# Interface edits in a nanobody against a DUF2171 domain-containing protein

Target, a DUF2171 domain-containing protein or one domain of it: MEEKIDRNDVIKKEARGLDDYDLGEVQEVDDKYVITKKGVVDKDRFYIPREKAIRFDEDKLWFDVSKDEAKAYKRD

Starting nanobody: EVQLVESGGGVVQPGGSLRLSCAASGFDISLYAMYWYRQAAGIERELIAYIYPSGRIDYVDSVKGRFTISRDNSENTMYLQMNSLRAEDTGLYYCARIELVFNPDRGSVRLIIHWGQGTLVTVSS

Computed backbone of the complex, before any changes:
Amino acid sequence: MEEKIDRNDVIKKEARGLDDYDLGEVQEVDDKYVITKKGVVDKDRFYIPREKAIRFDEDKLWFDVSKDEAKAYKRD
Amino acid sequence: EVQLVESGGGVVQPGGSLRLSCAASGFDISLYAMYWYRQAAGIERELIAYIYPSGRIDYVDSVKGRFTISRDNSENTMYLQMNSLRAEDTGLYYCARIELVFNPDRGSVRLIIHWGQGTLVTVSS
């Protein structure tokens, strides 16, 4: 049985990786990436491939991304 | 056509064990996030366990240490081994495949969920 659930907005939702790793908040989604921003003063940006986003639950976007993998997605 | 068929439910005494199966067809189970949910009478389905494409597995606290999720890629089947069953584990157990489809123009997401029909687990003395 197929069910479709529309969510209106992922912008500013919390982004979490494996082991509840904090990826910050969703800032933008484009054709390839979910772009997140972590921190208030020293902000880290993560460009995470969209296919790594696998769950939207508890008003959070969850990614199949480890802390180590997140380093590879970080941009200045 | 995506199909999921659960089996292995039954009646057991507290402290007993059951093994549930989720046979998948129409897709390769190893390439998708797969989930076990359960639903007790009169309440919403609740997530209990999942396995991600990376192989990452996790459980909600209430089943951690008692339930074990696994998959057999050659049989395209996911399993849930349930040990030390309690009365509160009674319910209809579903497997699911959940996909996220993003709309960049709107900053939005659609969830596409495929459910099985469920298998009933009754824990009763």

The site has three adjoining parts, with residues numbered sequentially along each chain. The target's N-terminal stretch, M1 to V10, pairs backbone to backbone with the nanobody's third binding loop, CDR3, and the framework just beyond it. A largely nonpolar patch around target V29, V34, A53 and I54 receives binder L100 and F102. Beside it, target L18, D19 and D64 meet the second loop, CDR2.

All structures and binding effects described here are computed, and none has been measured. Each design is built on the best one so far, called the reference, and compared with it. The starting nanobody is the first reference.

## S108Y and L111F

Both edits put aromatic rings into CDR3. Binder S108 rests against target N8, while binder L111 pairs with the backbone of target I5 and touches target F56. The combination is predicted to be highly damaging. No reliable pose emerges, so the new contacts are unknown. The rings may crowd the paired strands, but neither can be singled out.

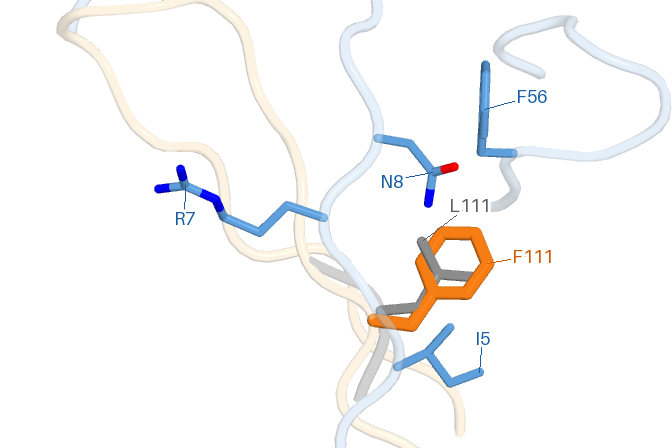
L111F near target I5, R7, N8 and F56, with the old side chain gray, the new one orange and target residues blue. Here and below, any dashes link polar atoms that lie close in one sampled model; the text counts only contacts that most of the models share.

## F102E and P104K

Two charges enter the loop. Binder F102 lies among target V29, V34, R50, A53 and L61, and binder P104 touches target D30. The predicted effect is strongly negative, and the complex cannot be modelled with confidence. Although each new charge has an opposite one nearby, burying glutamate in place of a phenyl ring probably costs more than a salt bridge could return.

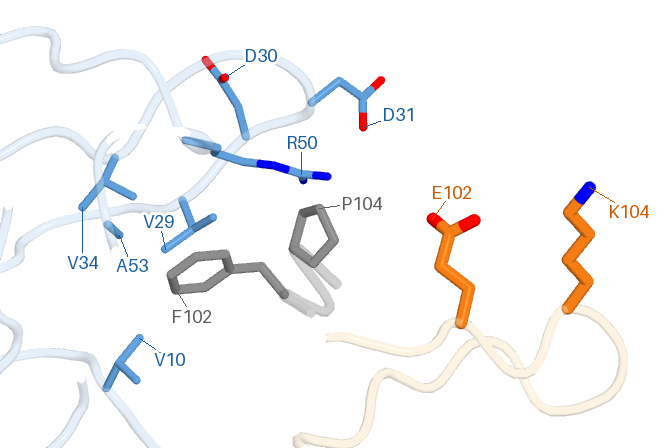
F102E and P104K laid onto the reference pose, near target V29, D30, V34, R50 and A53.

## S54R and L111G

Binder S54, hydrogen-bonded to target D64, becomes arginine, and binder L111 gives up the side chain that touches target F56. This design is inferior by the score. The arginine forms salt bridges with target D64 and E69 but approaches the like charge of target K52. The glycine retains only the backbone bond to target I5. Lost packing and a more flexible strand may outweigh the new bridges.

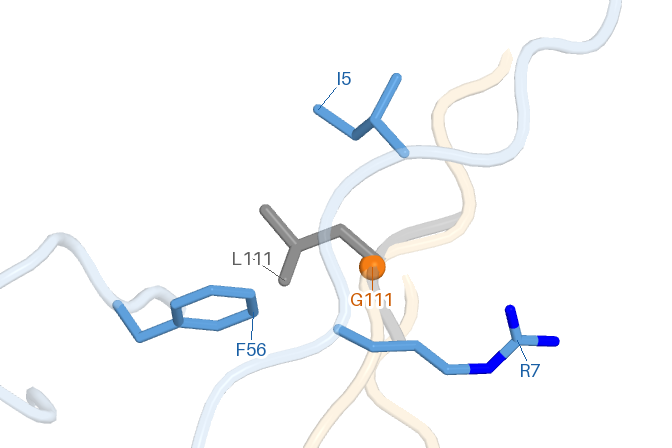
L111G beside target I5, R7 and F56.

## Y52I and L100E

Binder Y52 contacts target L18, I54 and D64 and hydrogen-bonds to target R55. Binder L100 covers target A53, I54 and R55. Replacing both is predicted to be severely damaging and leaves no dependable pose. Isoleucine lacks tyrosine's ring and hydroxyl, and glutamate brings charge to a nonpolar contact, so either could disrupt packing around target I54.

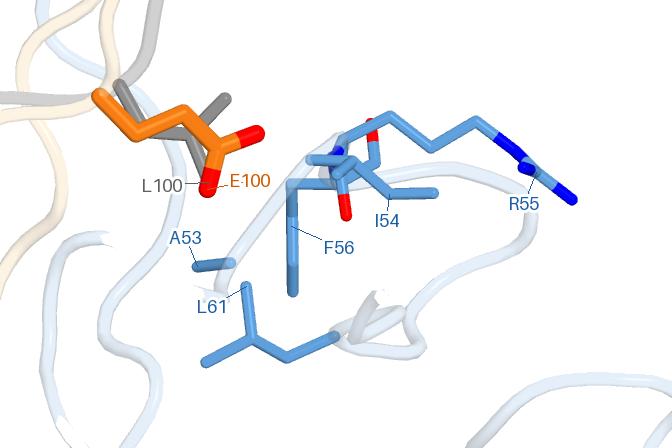
L100E with target A53, I54, R55, F56 and L61.

## F102L and I113D

Leucine replaces the binder ring that sits against target V29, V34 and A53. Aspartate replaces binder I113, which touches target I5 and pairs with the backbone of target E3. The result is far inferior by the score.

The leucine contacts target V10 and R50 but misses the rest of the patch. The aspartate hydrogen-bonds to the backbone of target E3 without touching target I5, and binder L111 loses its backbone bond. Poorer filling of the patch and a negative charge beside an acidic stretch may both contribute.

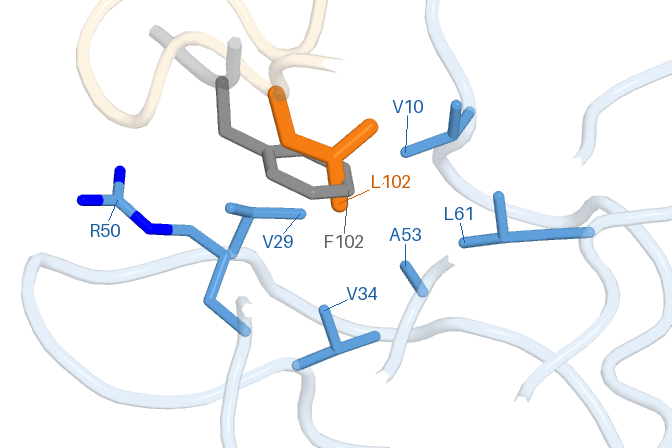
F102L among target V10, V29, V34, R50, A53 and L61.

## I98T and S108Y

Binder I98, which only grazes target I54, becomes threonine, and tyrosine again replaces the serine beside target N8. The predicted effect is large and negative, with no trustworthy placement of the nanobody. S108Y is now common to two poor designs, which suggests that its bulk is unwelcome, although it has not been tested alone.

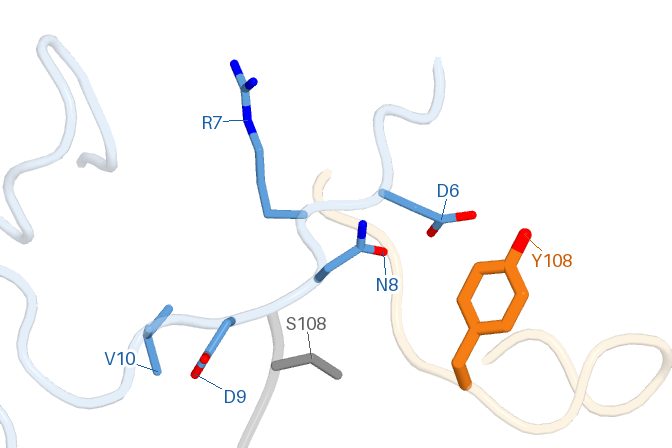
S108Y laid onto the reference pose, along target D6 to V10.

## V109A and I112L

Binder V109 pairs with the backbone of target R7 and nestles against target R7, V10 and F56. Binder I112 touches target E2. Together these edits are predicted to be very damaging, and the pose is unresolved. Alanine removes two methyl groups and favors a strand less than valine does, making it a likelier cause than the exchange of isomers at binder position 112.

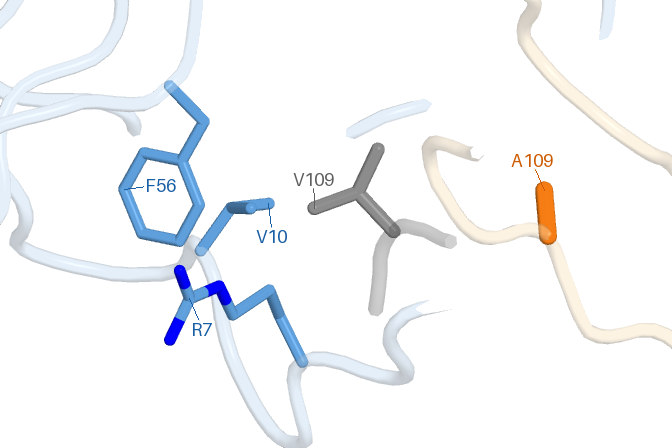
V109A overlaid on the reference pose, with target R7, V10 and F56.

## L100E and S108A

Glutamate again replaces the binder leucine over target A53 to R55, and the serine next to target N8 loses its hydroxyl. By the score, this design is greatly inferior. It yields no credible contacts to inspect. A second poor result with L100E, here with a mild partner edit, suggests that this position needs a nonpolar side chain.

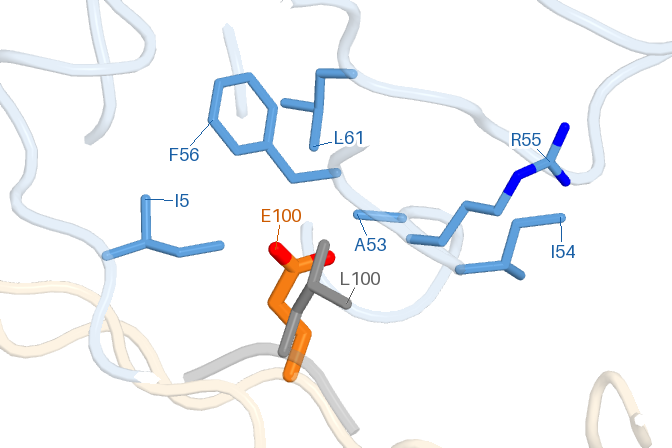
L100E near target I5, A53, I54, R55, F56 and L61.

## R56I and V109A

Binder R56 leans on target L18 and forms a salt bridge with target D19. It becomes isoleucine, while the valine against target V10 and F56 is again shortened. The predicted effect is sharply negative, and no convincing complex forms in the model. The recurrence of V109A points to lost strand packing, though removing the salt bridge could add to it.

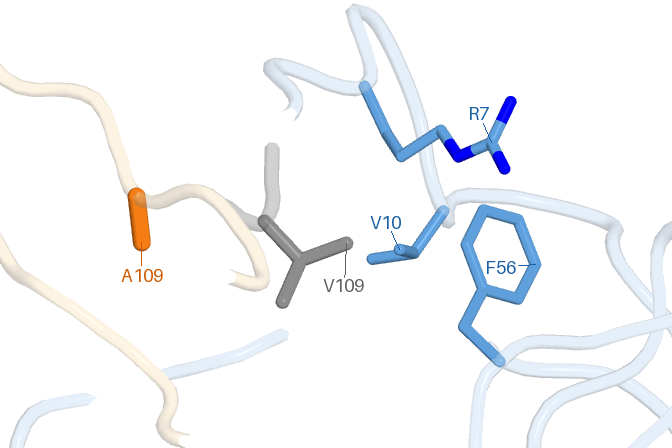
V109A placed on the reference pose, facing target R7, V10 and F56.

## R56N and I112L

Asparagine replaces the binder arginine at target L18 and D19, and leucine replaces the isoleucine at target E2. The pair is predicted to be tolerated, with essentially no change, and is not carried forward.

The asparagine still touches target L18 and hydrogen-bonds to target D64, while the leucine contacts target E2 and K4. The bridge to target D19 thus appears dispensable, and V109A becomes the more probable culprit in both designs containing it.

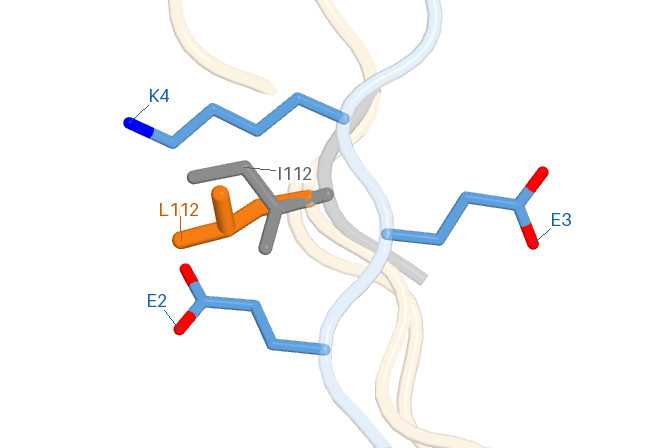
I112L next to target E2, E3 and K4.

## R110N and I113T

Binder R110 forms a salt bridge with target D6 but lies against the positive target K4. Binder I113 touches target I5 and pairs with target E3. Making both smaller and neutral but polar is predicted to be advantageous, and this design becomes the reference.

Binder N110 now contacts target I5, and binder T113 pairs with the backbone of target K4, indicating a shift in strand alignment. Binder D105 gains a salt bridge with target R7, and binder R106 reaches target V29 and D30, although some contacts elsewhere are lost. Relief of charge repulsion and the new alignment plausibly explain the gain, which cannot be assigned to either edit alone.

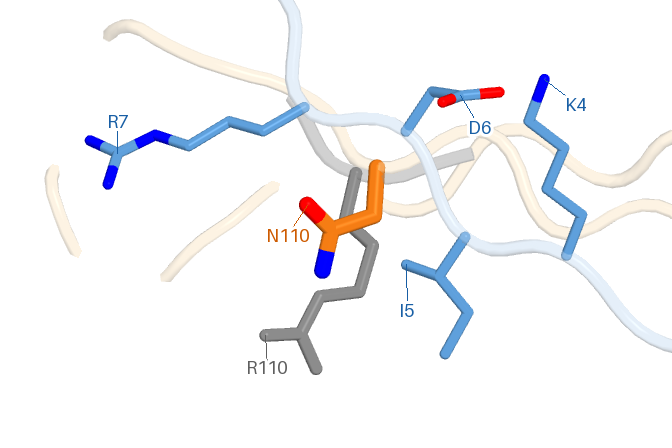
R110N alongside target K4, I5, D6 and R7.

## R106Y and T113W

In the new reference, binder R106 rests on target V29 and D30, and binder T113 pairs with target K4. Aromatic residues at both positions have a strongly negative predicted effect, leaving the pose uncertain. Tryptophan may be too large for the paired strands, and tyrosine removes a positive charge near acidic target residues.

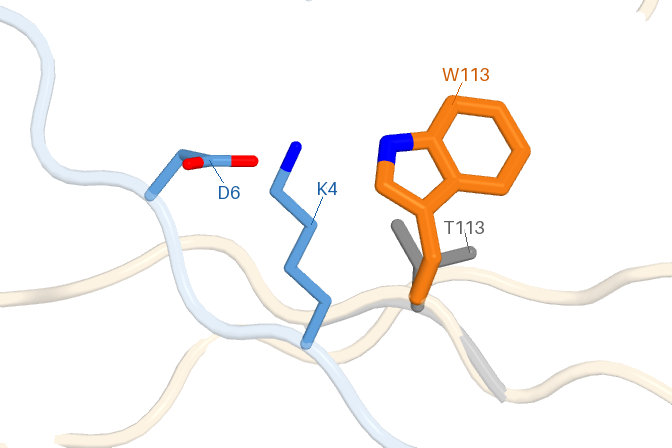
T113W laid onto the reference pose, near target K4 and D6.

## S54H and V109T

Histidine replaces the binder serine at target D64. Threonine replaces binder V109, which now pairs with target N8 and touches target V10. This design is far inferior by the score and has no reliable pose. Threonine resembles valine in shape, so its hydroxyl may be the problem at a nonpolar contact, but the bulkier histidine could also be responsible.

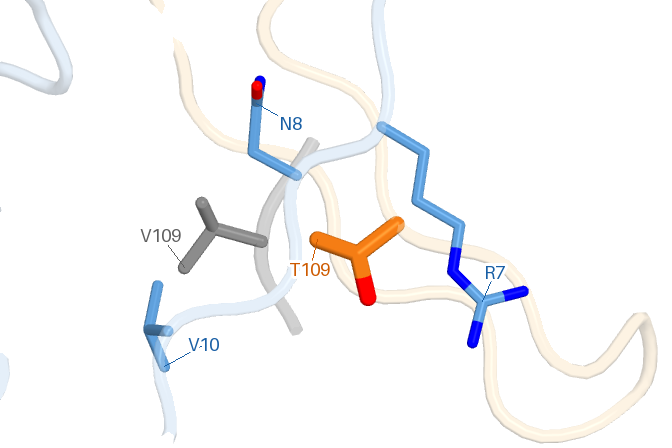
V109T overlaid on the reference pose, with target R7, N8 and V10.

## G107M and T113W

Binder G107 and T113 make backbone hydrogen bonds with target V10 and K4, respectively. Enlarging both is predicted to be highly damaging, and the nanobody can no longer be placed with confidence. Suspicion falls on the repeated tryptophan, so the result says little about methionine at binder position 107.

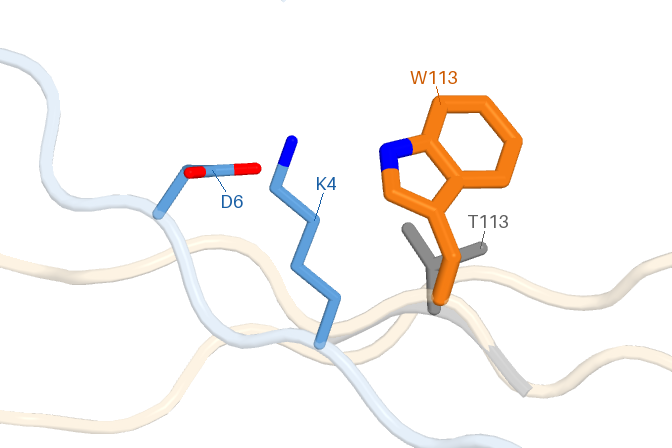
T113W placed on the reference pose, beside target K4 and D6.

## G107E and T113Q

The same two binder positions, paired with target V10 and K4, now receive glutamate and glutamine. The predicted effect is positive, and both edits join the reference.

Each residue keeps its backbone bond and adds contacts: binder E107 touches target I11, and binder Q113 lies along target K4 and hydrogen-bonds to target D6. Binder R56 also trades its bridge to target D19 for bridges to target D64 and E69. Flexible polar side chains seem to extend the interface without disturbing the pairing, though their separate shares are unknown.

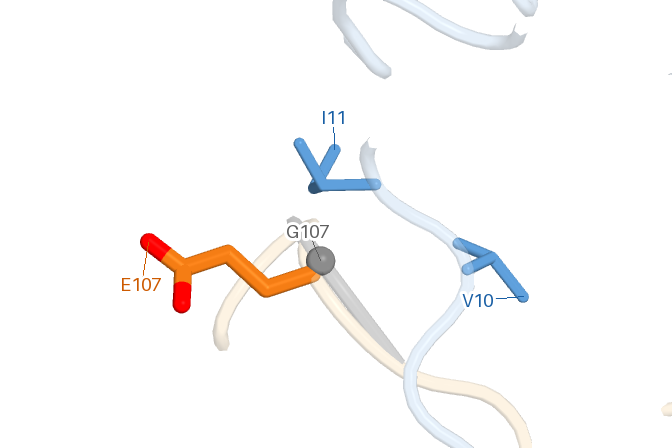
G107E with target V10 and I11.

## Y50R and F102M

Binder Y50 only brushes target L18 and R55, whereas binder F102 sits against target V29, V34, R50 and A53. The edited design is much inferior by the score.

The pose moves, and the new arginine forms a salt bridge with target D64 while nearing the positive target K52. The methionine touches only target V29 and D30, and binder A33, Y35 and Y52 each lose packing. As with leucine, a nonpolar chain seems a poor substitute for the ring, although the arginine may also drive the movement.

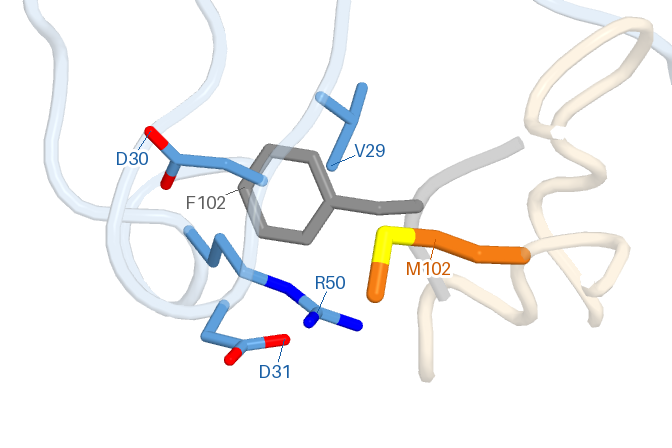
F102M with the old binder laid onto the new pose, near target V29, D30, D31 and R50.

## Y50E and H114Y

Glutamate replaces the binder tyrosine at the edge of target L18 and R55, and tyrosine replaces binder H114, which touches target M1 and E3. The predicted effect is strongly negative, with no dependable pose. The earlier contacts do not clearly explain a loss this large, though both designs that put a charge at binder position 50 fare badly.

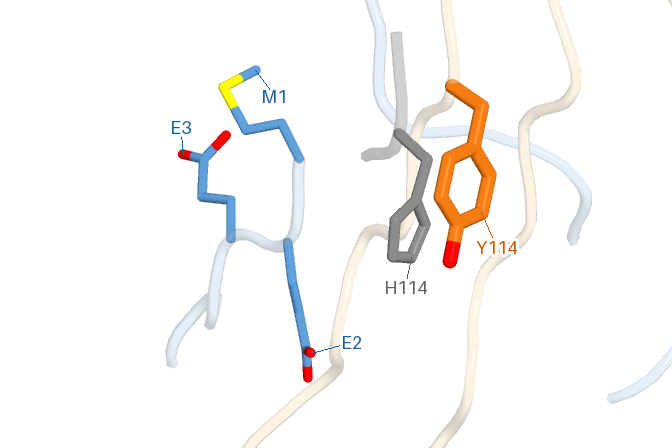
H114Y near target M1, E2 and E3.

## The design with G107E, R110N and I113Q

Best design overall: EVQLVESGGGVVQPGGSLRLSCAASGFDISLYAMYWYRQAAGIERELIAYIYPSGRIDYVDSVKGRFTISRDNSENTMYLQMNSLRAEDTGLYYCARIELVFNPDRESVNLIQHWGQGTLVTVSS

This nanobody differs from the start by G107E, R110N and I113Q, the last reached through threonine. It is far superior to the start by the score, and its interface is predicted with confidence. Binder E107, V109, L111, Q113 and W115 pair with the backbones of target V10, N8, D6, K4 and E2, respectively, in the alternating pattern of antiparallel strands.

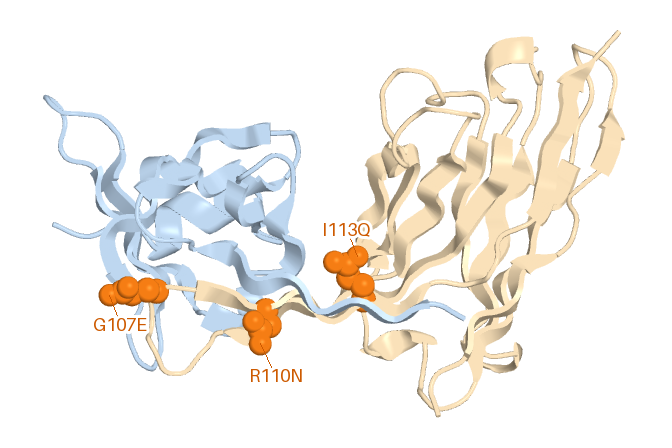
The final complex, with the target pale blue, the binder pale orange and side chains that differ from the start as orange spheres.

## What the target wants from a binder

The predictions favor a CDR3 strand paired along the target's N-terminal stretch, with nonpolar binder V109 and L111 against target V10 and F56. They also favor leucine at binder position 100, over target A53 to F56, and an aromatic ring at binder position 102, against target V29, V34, R50 and A53. In CDR2, the best design keeps Y52 on target L18 and I54, with polar residues at binder positions 54 and 56 facing target D64.

The predicted gains come from polar side chains along the strand: glutamate at binder position 107, neutral asparagine at 110, and threonine or glutamine at 113. Because all edits come in pairs, these individual preferences remain inferences.

The predictions disfavor designs that put charge at binder positions 50, 100 or 102, remove the ring at 102, shrink 109 or 111, or make 109 polar. They likewise argue against aspartate at binder position 113 and bulky aromatic residues at 108 or 113.